A minibinder against an Fe2OG dioxygenase domain

The surface covered here lies on an Fe2OG dioxygenase domain-containing protein from Pseudomonadota. It comprises the exposed edge of a β-sheet, neighbouring strands and loops, and a helix near the N-terminus.

Target sequence: MYLWDPLKDFIAYVLGKSSLYRFADPLGACSINVFVNGGKHGWHFDESEFTVTLMLQQPRHGGSFEYVPRIRGLPNERQIVANVLRGGRDHVLELPFKPGTLLIFGGSLTLHRVTVVTGSLKRLVPVLCYSEQTDQRNSDAVRTLFWGRAKPIRQQTAHD

Starting binder, 71 residues: DIDAALLFFERGNLVIHLNVESHVFKSIWRKEGSGVRLLAFRQVQGRHKASPRLARRVRRLAERIARRALN

The binder's first strand pairs with the target's sheet through backbone hydrogen bonds to Leu102, Ile104 and Gly106, while its helix lies against the target's helix. All structures and outcomes here are computed predictions, and none has been measured. Each mutant of the binder is made from and compared with the reference, the best design so far, and its mutations are kept only if it becomes the new reference.

We begin with L7P and F8L, in the first strand. Leu7 touches the target's Phe10 and hydrogen-bonds through its backbone to Leu102, while Phe8 rests on the target's Lys98 and Thr101. The mutant ranks far worse and cannot be placed reliably on the target. Proline lacks an amide hydrogen and probably disrupts the strand pairing, although F8L may contribute.

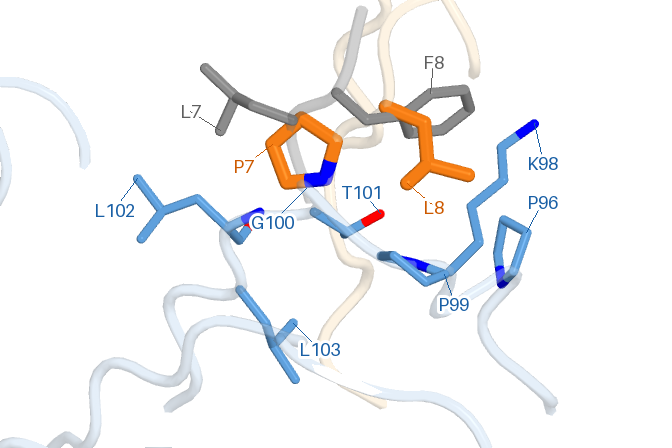
L7P and F8L laid onto the reference pose near target Lys98, Thr101 and Leu102, with old side chains gray, new ones orange and target residues blue. Here and below, any dashes link polar atoms that lie close in one sampled model; only those that persist from model to model count as bonds in the text.

Q45R changes a fourth-strand glutamine that touches the target's Leu93 and hydrogen-bonds to the backbone of Glu94. It is predicted to be neutral. Arginine keeps the Leu93 contact but loses the hydrogen bond, which therefore seems dispensable.

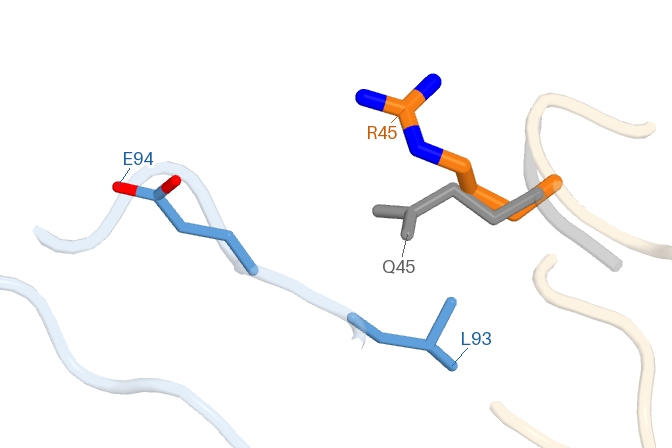
Q45R beside target Leu93 and Glu94.

Next come D3T and L7K. Asp3 forms a salt bridge with the target's Arg70 and a backbone hydrogen bond with Gly106, and Leu7 meets the target's Phe10. The pair is predicted to be severely harmful, and no dependable model of the complex emerges. Removing the acid or putting a charge beside an aromatic ring could each be responsible.

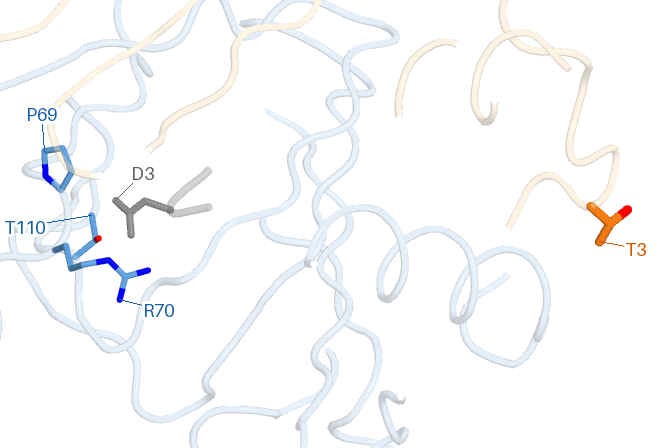
D3T laid onto the reference pose near target Pro69, Arg70 and Thr110.

H17N replaces a second-strand histidine that leans on the target's Pro96. The ranking hardly moves. Asparagine only grazes the target's Leu95 and Pro96, suggesting that the histidine contact is worth little.

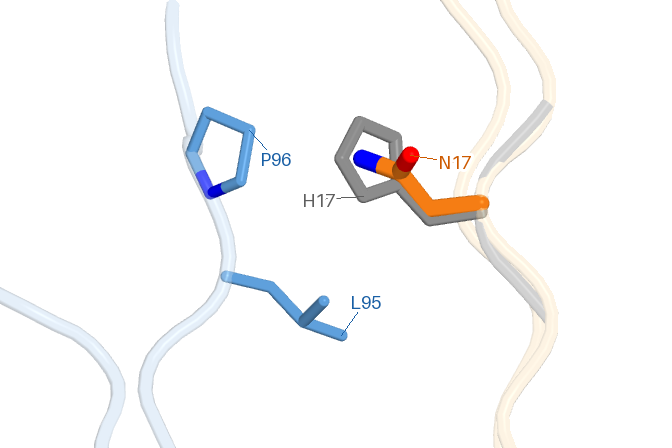
H17N beside target Leu95 and Pro96.

In the binder's helix, I65L alters a residue touching the target's Val14. This swap is predicted to be harmless. Leucine also reaches the target's Phe10 and Tyr13, and the binder's Arg64 gains a hydrogen bond to Tyr13, yet the extra contacts bring no evident advantage.

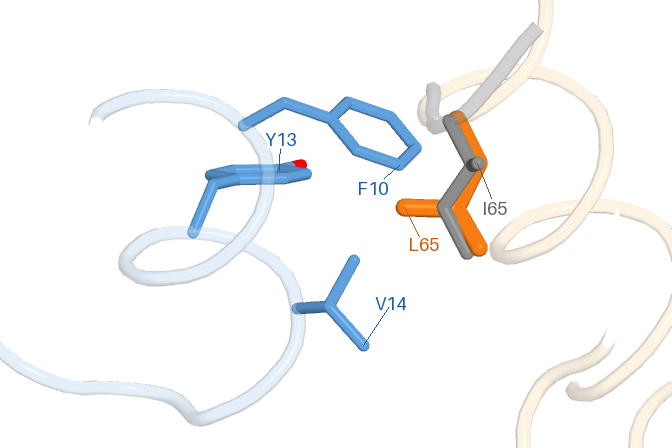
I65L against target Phe10, Tyr13 and Val14.

D3E and A69R change the aspartate paired with the target's Arg70 and a helix alanine touching the target's Phe10. Together they rank worse. Glu3 still touches Arg70 but loses both the salt bridge and the backbone bond to Gly106, while Arg69 stays against Phe10. The longer acid may fit poorly, or arginine may suit the nonpolar site less well than alanine.

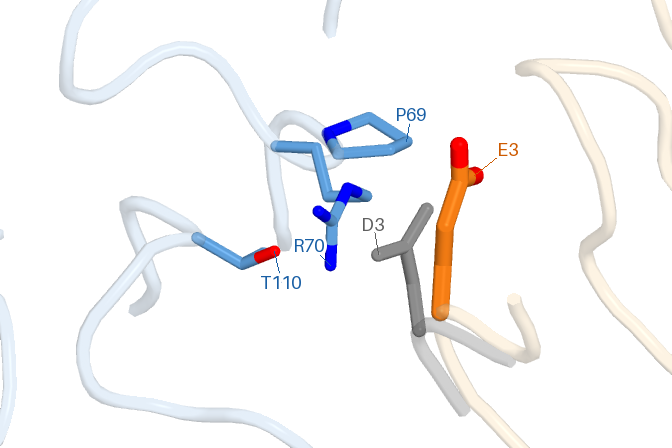
D3E near target Pro69, Arg70 and Thr110.

Consider H17Y with R68P. His17 contacts the target's Pro96, and Arg68, near the end of the binder's helix, lies on the target's Phe10 and Tyr13. The combination is predicted to be beneficial and becomes the reference. Tyr17 covers Leu95 as well as Pro96 on the target, while Pro68 retains Phe10. A larger ring plausibly buries more nonpolar surface, but neither mutation is tested alone.

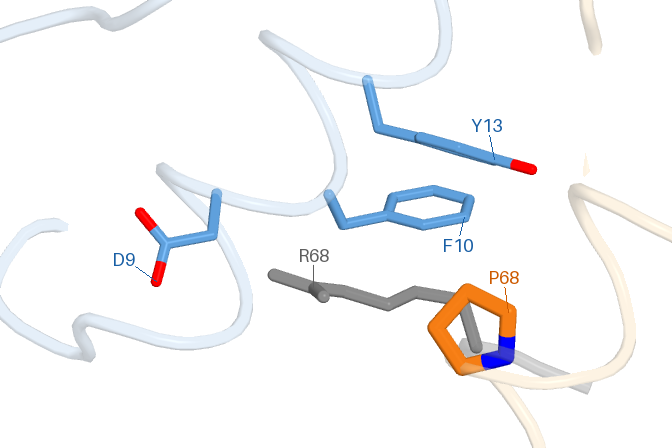
R68P near target Asp9, Phe10 and Tyr13.

In this reference, loop residue Arg47 touches the target's His91, and Ile65 meets the target's Phe10 and Val14. Mutating them with R47Q and I65F is predicted to be neutral. Gln47 just brushes the target's Asp90 and Phe65 keeps only Val14, so the lost contacts appear to matter little.

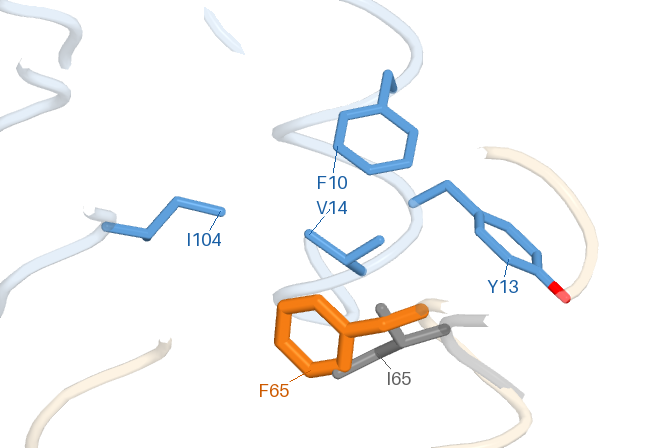
I65F near target Phe10, Tyr13, Val14 and Ile104.

D1M replaces the N-terminal aspartate, which has only a glancing contact with the target's Arg70. The mutant ranks about level with the reference. Methionine settles against Arg70, but a chain end may be too mobile to profit from this.

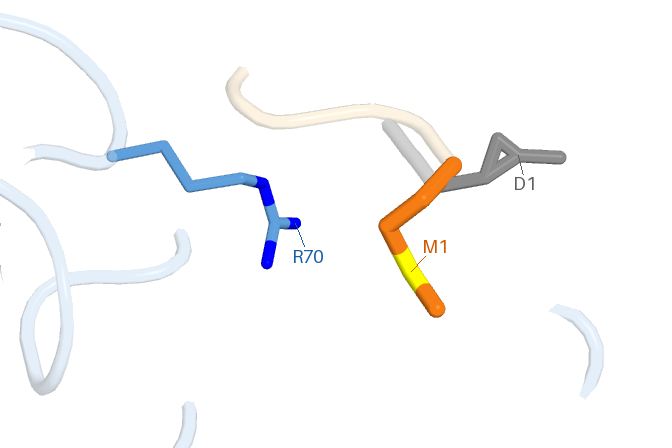
D1M beside target Arg70.

Now take D3V and I65Q. Asp3 touches the target's Pro69 and forms its salt bridge with Arg70, while Ile65 sits on the target's Phe10 and Val14. These mutations are predicted to be deleterious. Val3 keeps the backbone bond and adds contacts with the target's Tyr67 and Thr110, but the salt bridge passes to the binder's Asp1. Gln65 keeps the same neighbours. That substitute bridge may be a poor replacement, or a polar amide may be unwelcome on the hydrophobic helix.

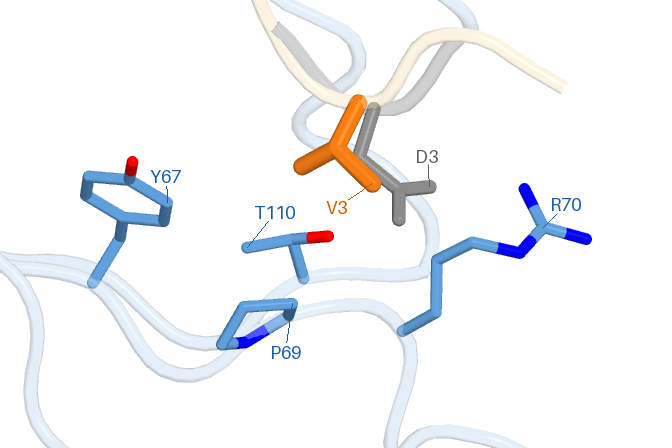
D3V among target Tyr67, Pro69, Arg70 and Thr110.

F8Y adds a hydroxyl to the ring lying on the target's Lys98 and Thr101. It is predicted to be helpful, and the mutant becomes the reference. Tyrosine has the same partners, while the binder's Arg64 gains a hydrogen bond to the backbone of the target's Tyr13. The hydroxyl may suit these polar surroundings, though the local contacts do not explain the gain.

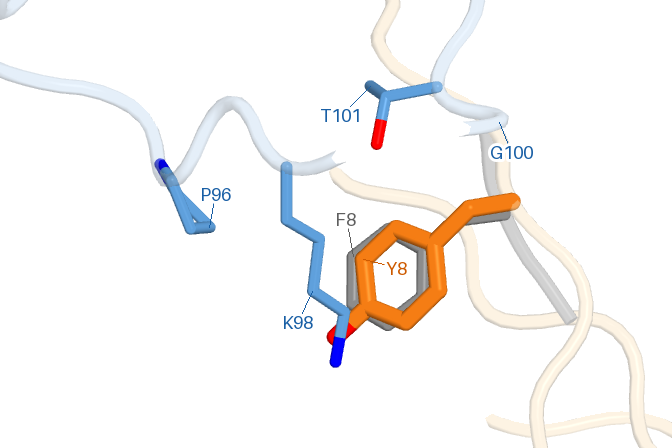
F8Y near target Pro96, Lys98, Gly100 and Thr101.

N19T alters a second-strand asparagine that hydrogen-bonds to the target's Tyr67 and touches both it and Pro69. The mutant ranks better and takes over as the reference. Threonine preserves those interactions. Elsewhere the binder's Val24 and Arg47 pick up the target's Leu93 and His91, respectively, while Pro68 leaves Phe10. Being β-branched, threonine may steady the strand while still supplying a hydrogen-bonding group.

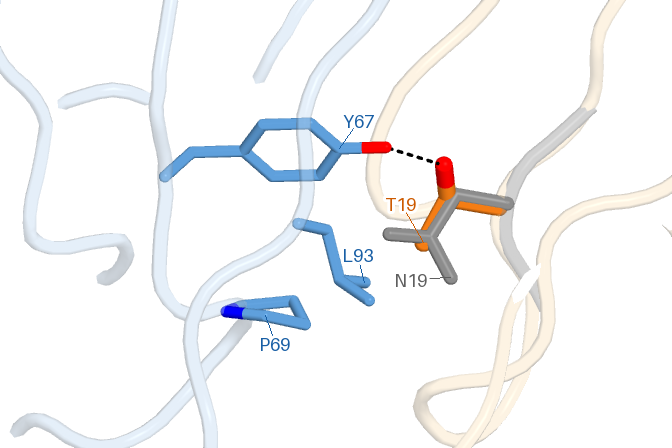
N19T near target Tyr67, Pro69 and Leu93.

Y17I and Q45Y change the tyrosine over the target's Leu95 and Pro96 and the glutamine that meets the target's Leu93 and Glu94. The prediction is that they are harmful. Ile17 keeps its partners, Tyr45 loses the hydrogen bond to Glu94, and the binder's Val24 parts from Leu93. Since Q45R loses that bond without penalty, the missing ring at 17 or added bulk at 45 is a likelier cause.

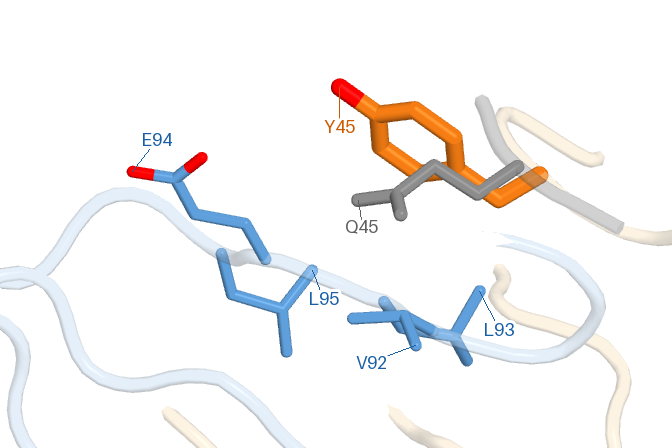
Q45Y near target Val92, Leu93, Glu94 and Leu95.

T19Y replaces the threonine that sits by the target's Pro69 and hydrogen-bonds to Tyr67. This mutant ranks far worse. Tyr19 touches the target's Tyr67 and Leu95 but gives up the hydrogen bond and Pro69. The binder's Asp3, Tyr17 and Val24 also lose contacts, despite gains at Ala4 and Pro68. The ring seems too large for a site that accepts asparagine and threonine.

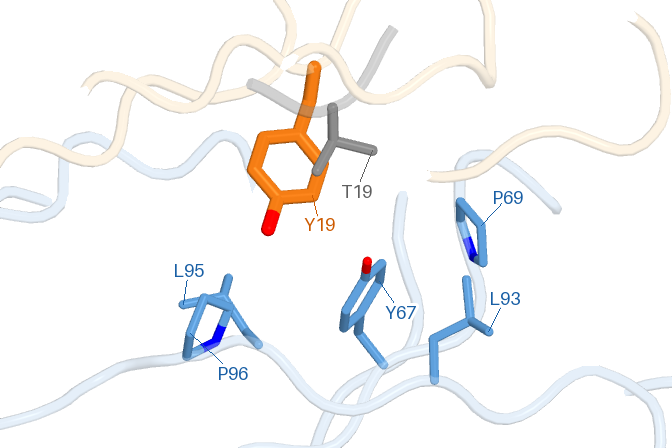
T19Y among target Tyr67, Pro69, Leu93, Leu95 and Pro96.

H23K and G35E affect residues in the binder's third and fourth strands that make no lasting contact with the target. They are predicted to be harmless. Neither new side chain engages the target, which probably explains the result.

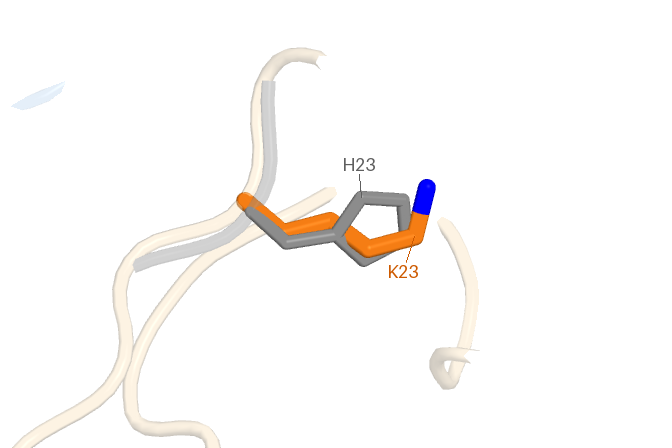
H23K, with no target residue close enough to draw.

L6A and S22N change a first-strand leucine touching the target's Leu95, Thr101 and Leu103, and a loop serine skimming the target's Pro69 and Leu93. The predicted effect is neutral. Ala6 keeps only Leu95, and Asn22 stays peripheral. The binder's Tyr8 now reaches the target's Pro96, perhaps compensating, while Arg47 loses His91. A well-connected side chain is not necessarily an essential one.

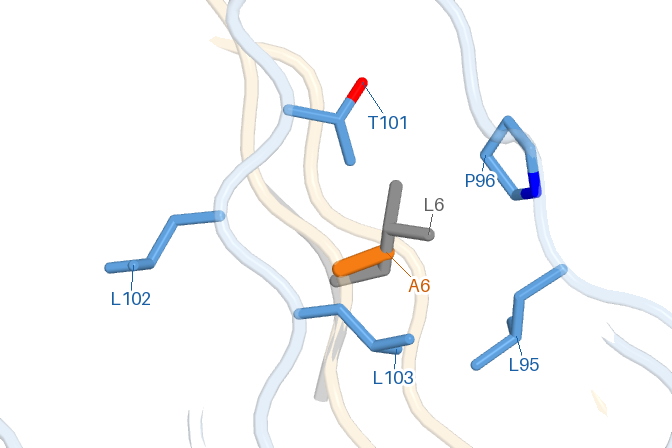
L6A near target Leu95, Pro96, Thr101, Leu102 and Leu103.

H23K alone again changes the third-strand histidine, which has no stable partner on the target. It ranks much like the reference. Lysine finds no partner either, consistent with a position outside the interface.

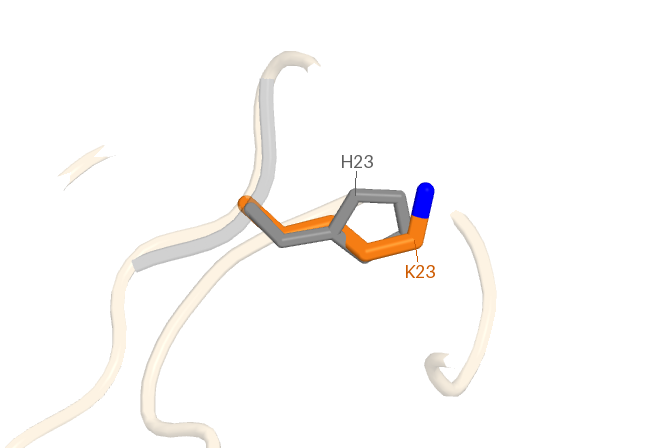
H23K alone, with no target residue within drawing range.

The best design overall carries F8Y, H17Y, N19T and R68P. It ranks far better than the start, and its interface is modelled with confidence.

Final sequence: DIDAALLYFERGNLVIYLTVESHVFKSIWRKEGSGVRLLAFRQVQGRHKASPRLARRVRRLAERIARPALN

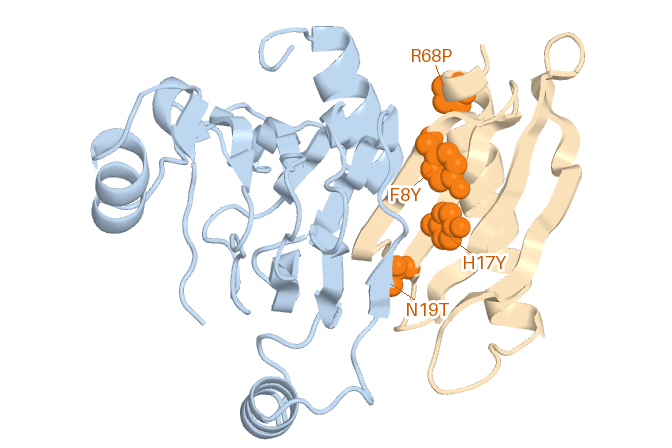
The final complex, with the target pale blue, the binder pale orange and the side chains that differ from the start as orange spheres.

The predictions favor a binder that extends the target's sheet through backbone bonds at positions 3, 5 and 7. They favor keeping aspartate at 3 for the target's Arg70 and leucine at 7 for its Phe10, although every replacement of these comes with a second mutation. The clearest preferences are tyrosine at 8, against the target's Lys98 and Thr101, and threonine at 19, small and able to hydrogen-bond to the target's Tyr67. Tyrosine at 17, over the target's Leu95 and Pro96, is favored in combination with proline at 68.

On the target's helix, the models support nonpolar side chains at binder positions 65 and 69, with latitude in shape at 65. Positions 1, 6, 22, 23, 35 and 47 tolerate the changes tried. The firmest predicted warning is against a bulky ring at 19. Less certainly, avoid proline or lysine at 7, replacing Asp3, polar residues at 65 or 69, and isoleucine at 17 together with tyrosine at 45.